Side-chain substitutions in a minibinder against a FecR C-terminal domain

The site considered here, on the FecR C-terminal domain-containing protein of Williamwhitmania taraxaci, poses a problem of mixed chemistry. Aromatic residues on its strands and aliphatic residues on the adjoining helical surface lie among acidic and basic side chains. A binder must cover the nonpolar groups without leaving charges or backbone polar groups buried and unpaired.

The target sequence was: MPNGSKVSFFYREAPLYEVFQEIERQYNVRIQSMGISNRTYTGFFRKGNLKETLDLVCQPMSLTYSIQGRMVTIK

The starting design, a 90-residue minibinder, was: NPWSDKEKLKFMKMSKEGQKEILKQIINQAKVYLSIVSIEELKKDPDPDKELLKFMVDHFELVLENKELVSKEDVEFVEKIKKELEEILQ

Here is the predicted structure of the unmutated complex.
Amino acid sequence: MPNGSKVSFFYREAPLYEVFQEIERQYNVRIQSMGISNRTYTGFFRKGNLKETLDLVCQPMSLTYSIQGRMVTIK
Amino acid sequence: NPWSDKEKLKFMKMSKEGQKEILKQIINQAKVYLSIVSIEELKKDPDPDKELLKFMVDHFELVLENKELVSKEDVEFVEKIKKELEEILQ
């Protein structure tokens, strides 16, 4: 995303529920997760598209996701 | 923004397994990011996201301070990319 709008979110040992809440706000989606929201995340995502954001958050933590409409399931 | 003294202390008090997990997240996330925006594309960007690149460099420094907790391949990756990012940030 090398354009004039650079919106990035940074986390240092933040609980995943905080990261997920921000993703919900940024993309107007709902995230459903079971038993992983207390894991901590150190990293970032940039606002771009939902798949890119989920890749940046989920892949480093060995999590998978699926998107169905406005619902995201992360496990 | 570099890690605060409080954040570094918290990291240092973690178990080795906790420390390895954080370092792994840092390394793997960088790999994901660079698959989306290559180093070559970052070099061509006239107005790069310097806050994001500085965040990456700061966390790569944490990896290099704890080389014994990661693979030699990952150390080499981090050293190479950190140098590239620092050149972009100049």

All structures and effects were derived by computation, and none was measured experimentally. Each variant was made from, and compared with, the best design at that point, termed the working design. Substitutions always refer to the binder.

1. E51T replaced a glutamate in the binder's fourth helix that packed on target Phe10. Under this substitution, the predicted affinity did not move appreciably, and Glu51 was retained. Threonine also packed on Phe10, suggesting that the contact needed neither a negative charge nor a long side chain.

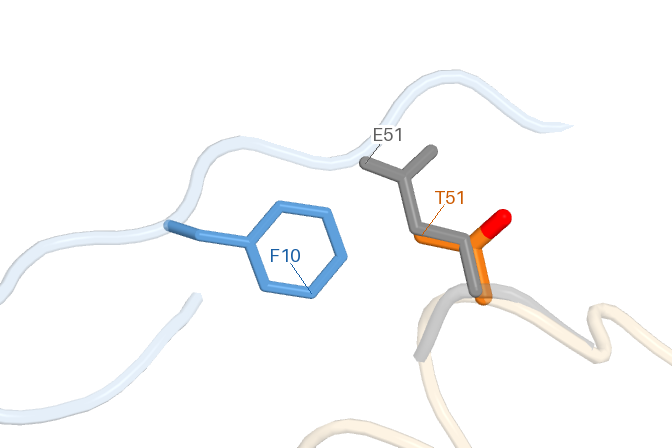
E51T beside target Phe10, with the old side chain in gray, the new one in orange and the target in blue. Throughout, dashed lines are the polar contacts of just the one model drawn; only those that persist from model to model count as bonds in the text.

2. I36S replaced an isoleucine in the binder's second helix that lay against target Glu52 and Leu56. The calculation flagged a possible loss of affinity, and the variant was set aside. Serine made no steady contact with the target, probably being too small and polar to cover Leu56 and the aliphatic stem of Glu52.

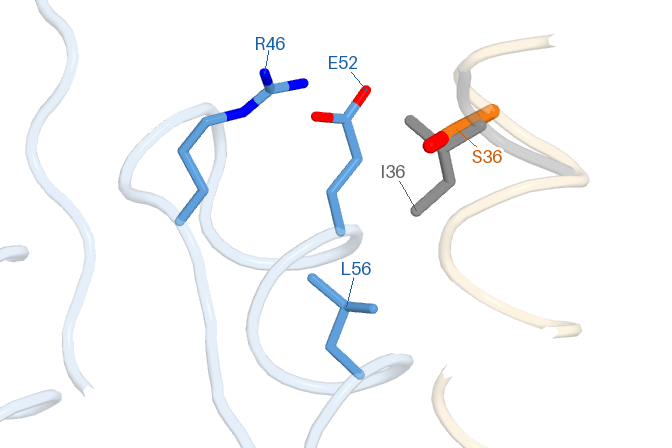
I36S with target Arg46, Glu52 and Leu56.

3. N1A, E21Q and I36A were combined. Binder Asn1 had hydrogen-bonded through its backbone to target Arg12, Glu21 had formed a salt bridge with target Arg39, and Ile36 had packed on target Glu52 and Leu56. The combination was predicted to hurt binding severely and was discarded. Ala1 kept the backbone bond, but Gln21 lost its partner and Ala36 only grazed Glu52. Binder Ile22 also left target Glu13 and Thr42, and Gln25 lost its bond to the backbone of target Thr40. Lost charge pairing and lost bulk may both have contributed.

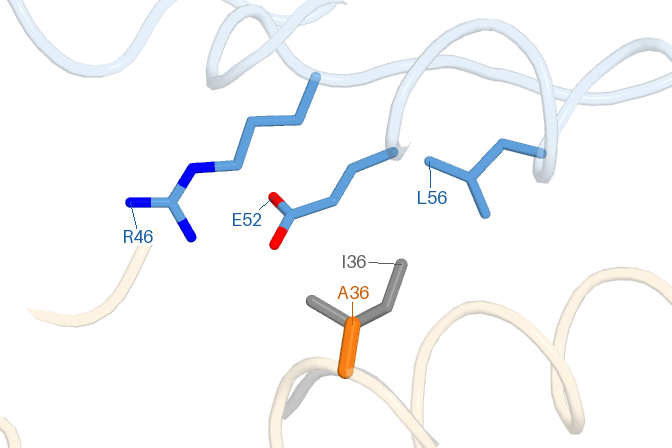
I36A with target Arg46, Glu52 and Leu56.

4. L52F enlarged a fourth-helix leucine that rested on target Phe10 and Phe44. The variant's predicted affinity sank far below that of the working design, so leucine stayed. Phenylalanine touched the same rings and reached target Arg46, yet binder Glu21 lost its salt bridge and Gln25 left target Pro60 and Met61. These distant losses suggest that the bulkier side chain shifted the binder on the site.

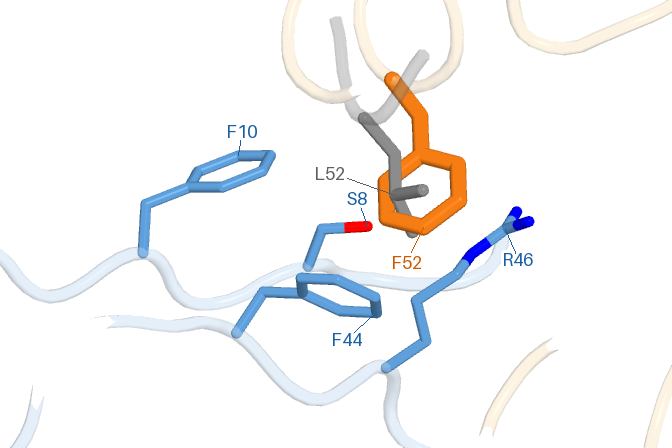
L52F with target Ser8, Phe10, Phe44 and Arg46.

5. D45N, F55R and M56L altered a loop and the fourth helix. Binder Asp45 had only brushed target Lys6, while Phe55 had covered target Phe10, Gly43 and Phe44, and Met56 had packed on Phe44. The substitutions made the modelled binding weaker and were not kept. Asn45 had no steady contact, Leu56 of the binder still met Phe44, and Arg55 retained only Phe10. Exchanging a ring for a charge on this nonpolar patch was a plausible cause, although it was not isolated.

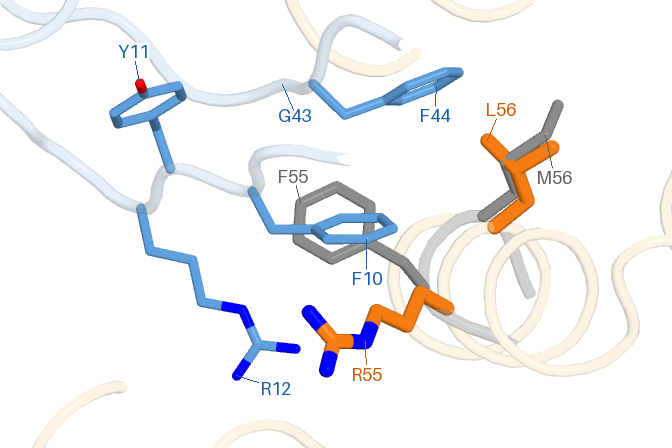
F55R and M56L with target Phe10, Tyr11, Arg12, Gly43 and Phe44.

6. D45A removed the loop carboxylate that lay marginally against target Lys6. The computed affinity remained about where it was, and the working design stood. Alanine made no steady contact, and binder Gln25 ceased to pack on target Pro60. The aspartate apparently contributed little from the edge of the site.

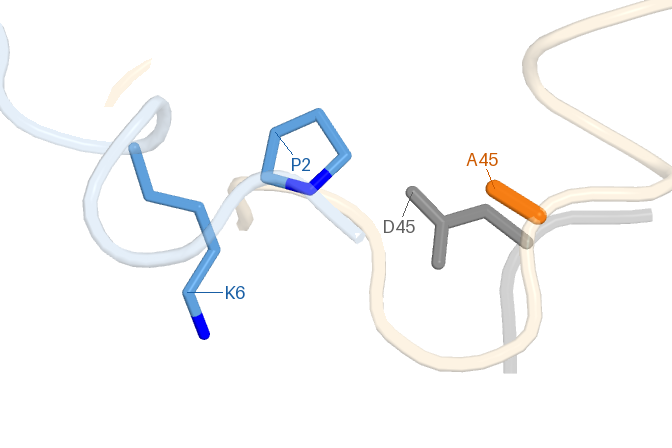
D45A with target Pro2 and Lys6.

7. P2Q replaced a proline near the binder's N-terminus whose backbone hydrogen-bonded to target Arg12. The result pointed to little or no effect on predicted affinity, and proline was retained. Glutamine scarcely reached Arg12, and binder Gln25 again left target Pro60. The backbone bond may have been dispensable because neighbouring binder residues also engaged that arginine.

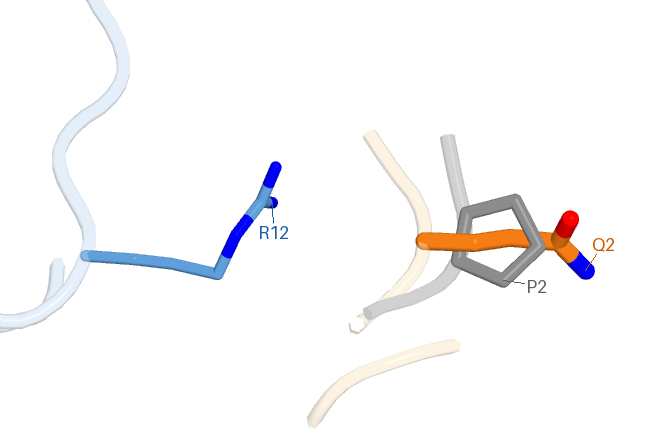
P2Q beside target Arg12.

8. Y33S, D49E and E51Q were introduced together. Binder Tyr33, in the second helix, had packed on target Phe44 and Arg46. Loop residue Asp49 had touched target Lys6 and hydrogen-bonded to Ser8, and Glu51 had rested on target Phe10. The set was predicted to harm binding greatly and was dropped. Gln51 kept its contact, but Ser33 only skimmed target Phe44 and Leu56, and Glu49 disengaged. Binder Asp47 and Leu52 also lost target Lys6 and Phe10, respectively. The missing ring and the loosened loop were both likely contributors.

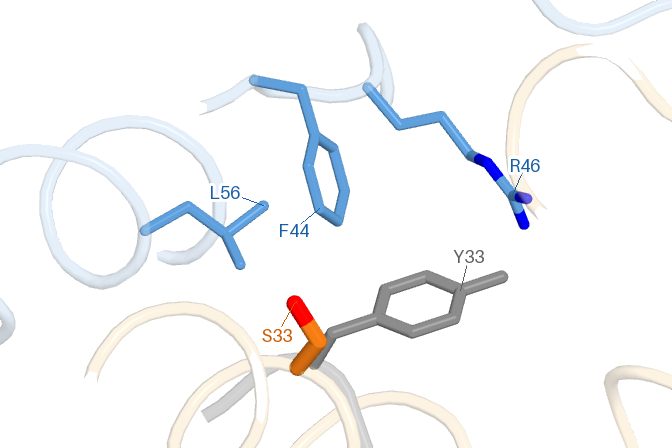
Y33S with target Phe44, Arg46 and Leu56.

9. N1D, K10E and E21I each changed a charge. Binder Asn1 had bonded through its backbone to target Arg12, while Lys10 and Glu21 had formed salt bridges with target Glu13 and Arg39, respectively. The variant's computed affinity fell below that of the working design, which was kept. Asp1 preserved the backbone bond, whereas Glu10 and Ile21 made no steady contacts, and binder Gln25 lost its bond to target Thr40. The broken salt bridges, possibly with repulsion between binder Glu10 and target Glu13, offered a reasonable explanation.

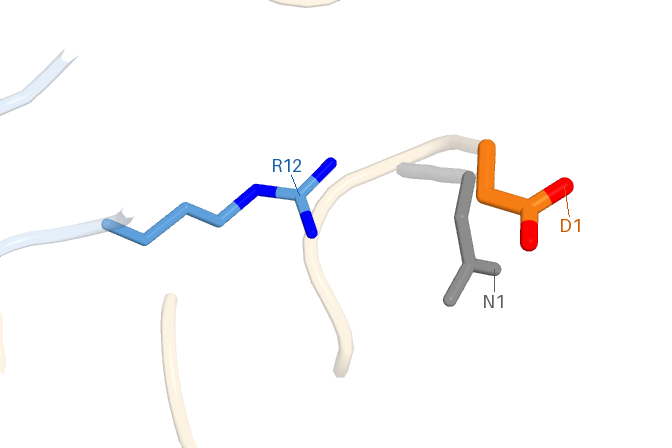
N1D beside target Arg12.

10. Q29F replaced a second-helix glutamine that hydrogen-bonded to target Tyr41 and the Phe44 backbone while packing on Gly43, Phe44 and Pro60. It made predicted binding no different overall and was not adopted. The ring lost the hydrogen bonds but kept the packing and added target Leu56. Binder Asp49 meanwhile exchanged its bond to target Ser8 for a salt bridge with Arg46. New contacts may have roughly offset those lost.

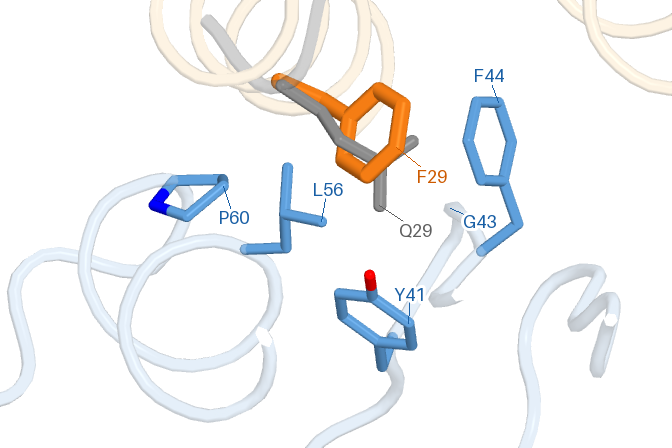
Q29F with target Tyr41, Gly43, Phe44, Leu56 and Pro60.

11. E7Q, D45E and F55I were applied together. Binder Glu7, in the first helix, had formed a salt bridge with target Arg12, Asp45 had grazed target Lys6, and Phe55 had covered target Phe10, Gly43 and Phe44. Under these substitutions the predicted affinity moved downward, and none was retained. Gln7 hydrogen-bonded to Arg12, which gained a salt bridge with binder Asp58, and Glu45 remained marginal. Ile55, like arginine before it, reached only Phe10. This hinted that the breadth of the ring mattered beyond hydrophobicity, though other changes accompanied it in both variants.

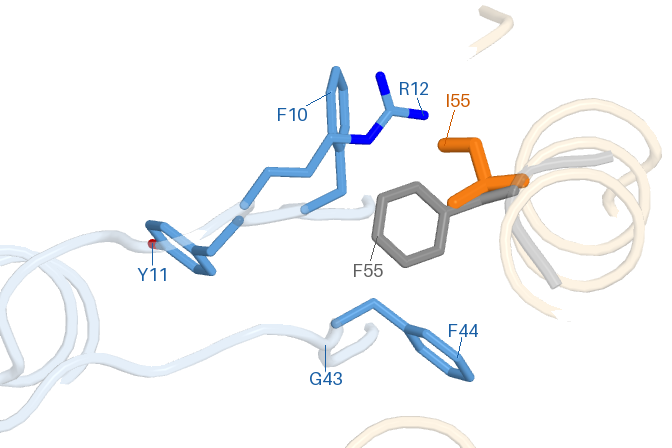
F55I with target Phe10, Tyr11, Arg12, Gly43 and Phe44.

12. I22T, I36Y and H59N altered the second and fourth helices. Binder Ile22 had packed on target Glu13 and Thr42, Ile36 on target Glu52 and Leu56, and His59 on target Arg12. The calculation indicated a possible gain in affinity, and this variant became the working design. Thr22 kept Thr42, Tyr36 packed on target Glu52 and Asp55 and hydrogen-bonded to the latter, and Asn59 hydrogen-bonded to Arg12. Binder Trp3 and Ile26 also settled on Thr42, and Lys10 bonded to the Glu13 backbone. Polar groups may have suited these charged surroundings better, but no single substitution could be credited.

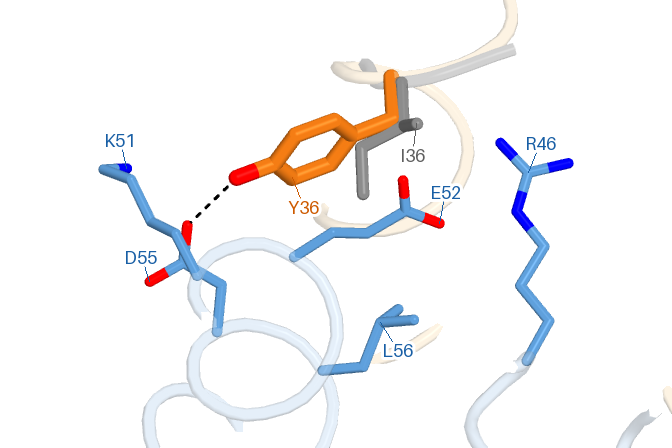
I36Y with target Arg46, Lys51, Glu52, Asp55 and Leu56.

13. Y33F removed the hydroxyl from the binder ring that lay on target Phe44 and Arg46. It was not predicted to change binding appreciably, and tyrosine stayed. Phenylalanine packed on the same residues. Together with the variant containing Ser33, this suggested that the ring was the useful part of the side chain.

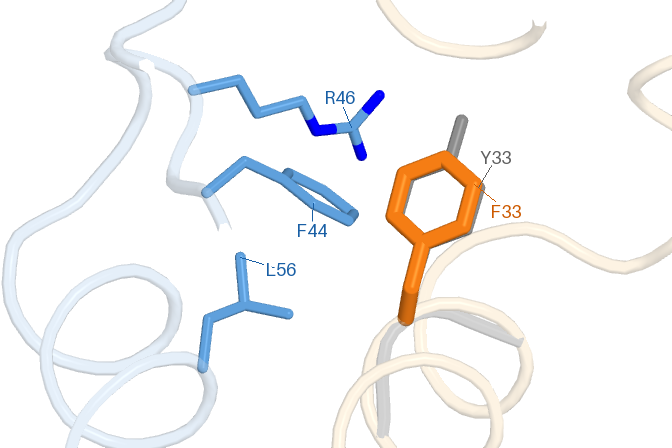
Y33F with target Phe44, Arg46 and Leu56.

14. V37D introduced a charge at a binder loop position that had only slight contact with target Arg46. The variant's expected affinity stayed level with that of the working design, and valine was kept. Aspartate formed a salt bridge with Arg46, but binder Tyr33 no longer packed on that arginine. The new pairing may simply have replaced an interaction of similar value.

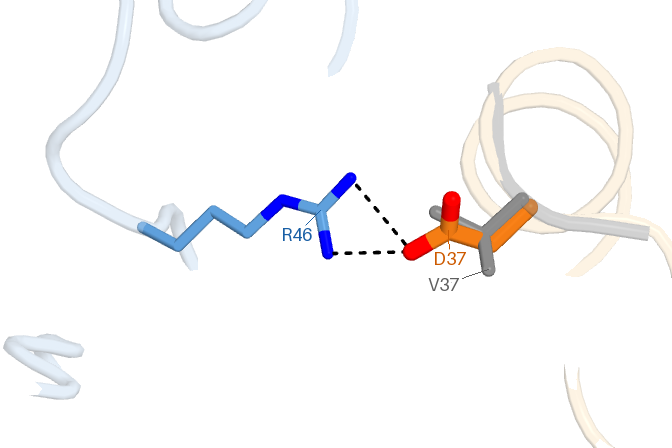
V37D beside target Arg46.

15. Q29N shortened the binder amide by one methylene. In the working design, Gln29 had hydrogen-bonded to target Tyr41 and the backbones of Phe44 and Leu56, and packed on Gly43, Phe44 and Pro60. The substitution made predicted binding stronger and was carried forward. Asparagine kept all of these interactions, while binder Leu52 lost a contact with target Arg46, so the contacts did not explain the gain. The shorter side chain may have made the same bonds with less strain or less loss of flexibility.

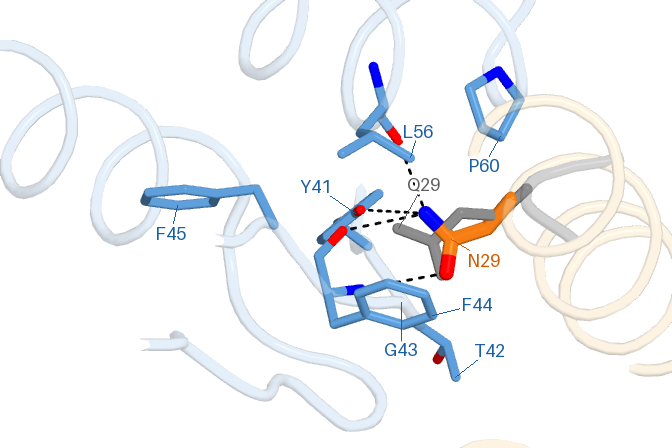
Q29N with target Tyr41, Thr42, Gly43, Phe44, Phe45, Leu56 and Pro60.

16. P2D placed an acid at the binder position whose backbone bonded to target Arg12. The modelled affinity was essentially unmoved, and proline remained. Aspartate kept the backbone bond without adding a salt bridge. As with glutamine, the identity of this side chain appeared to matter little.

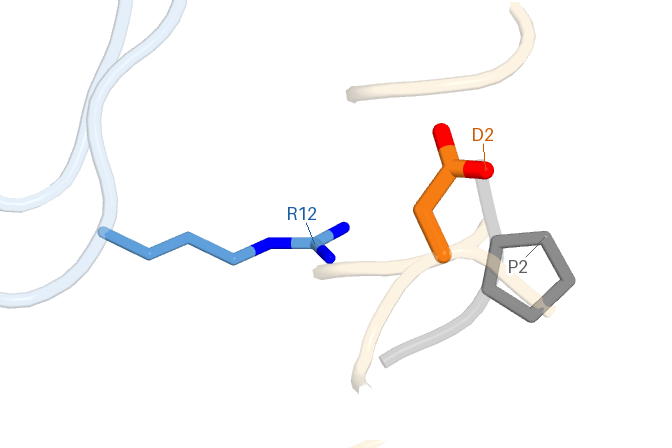
P2D beside target Arg12.

17. I26V trimmed a second-helix isoleucine that packed on target Thr42. The calculation suggested no appreciable effect on affinity, and isoleucine was retained. Valine made only glancing contact with Thr42, implying that this packing was a minor contribution.

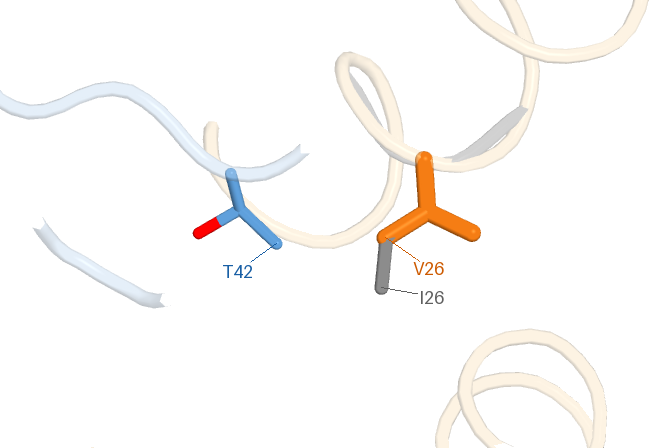
I26V beside target Thr42.

The best design overall carried I22T, Q29N, I36Y and H59N. It was predicted to bind far better than the starting design, and its interface was modelled with confidence.

Its sequence was: NPWSDKEKLKFMKMSKEGQKETLKQIINNAKVYLSYVSIEELKKDPDPDKELLKFMVDNFELVLENKELVSKEDVEFVEKIKKELEEILQ

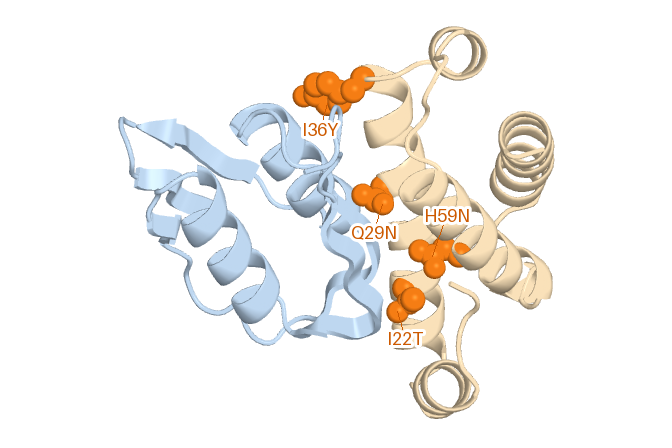
The final complex, with the target in pale blue, the binder in pale orange and the side chains that differ from the start as orange spheres.

Taken together, the predictions favored a binder that covered target Phe10, Gly43 and Phe44 with well-fitted nonpolar side chains: an aromatic ring at binder positions 33 and 55, and leucine rather than phenylalanine at 52. A short amide was preferred at 29, bonding to target Tyr41 and nearby backbone. Position 36 appeared to need bulk, and in the final model its tyrosine also hydrogen-bonded to target Lys51 and Asp55. Around this centre, the favored design paired binder Glu7 and Asn59 with target Arg12, Lys10 with target Glu13, Glu21 with target Arg39, and Asp49 with target Ser8. Binder Thr22 rested on target Thr42, and Gln25 bonded to the backbone of that strand. Most of these peripheral residues were changed only in combination or not at all, so their individual importance remained uncertain.

Binder positions 2, 26, 37, 45 and 51 tolerated the single substitutions tried. The predictions argued against small residues at 36 and extra bulk at 52 and, less directly, against removing the rings at 33 and 55 or the complementary charges at 10 and 21.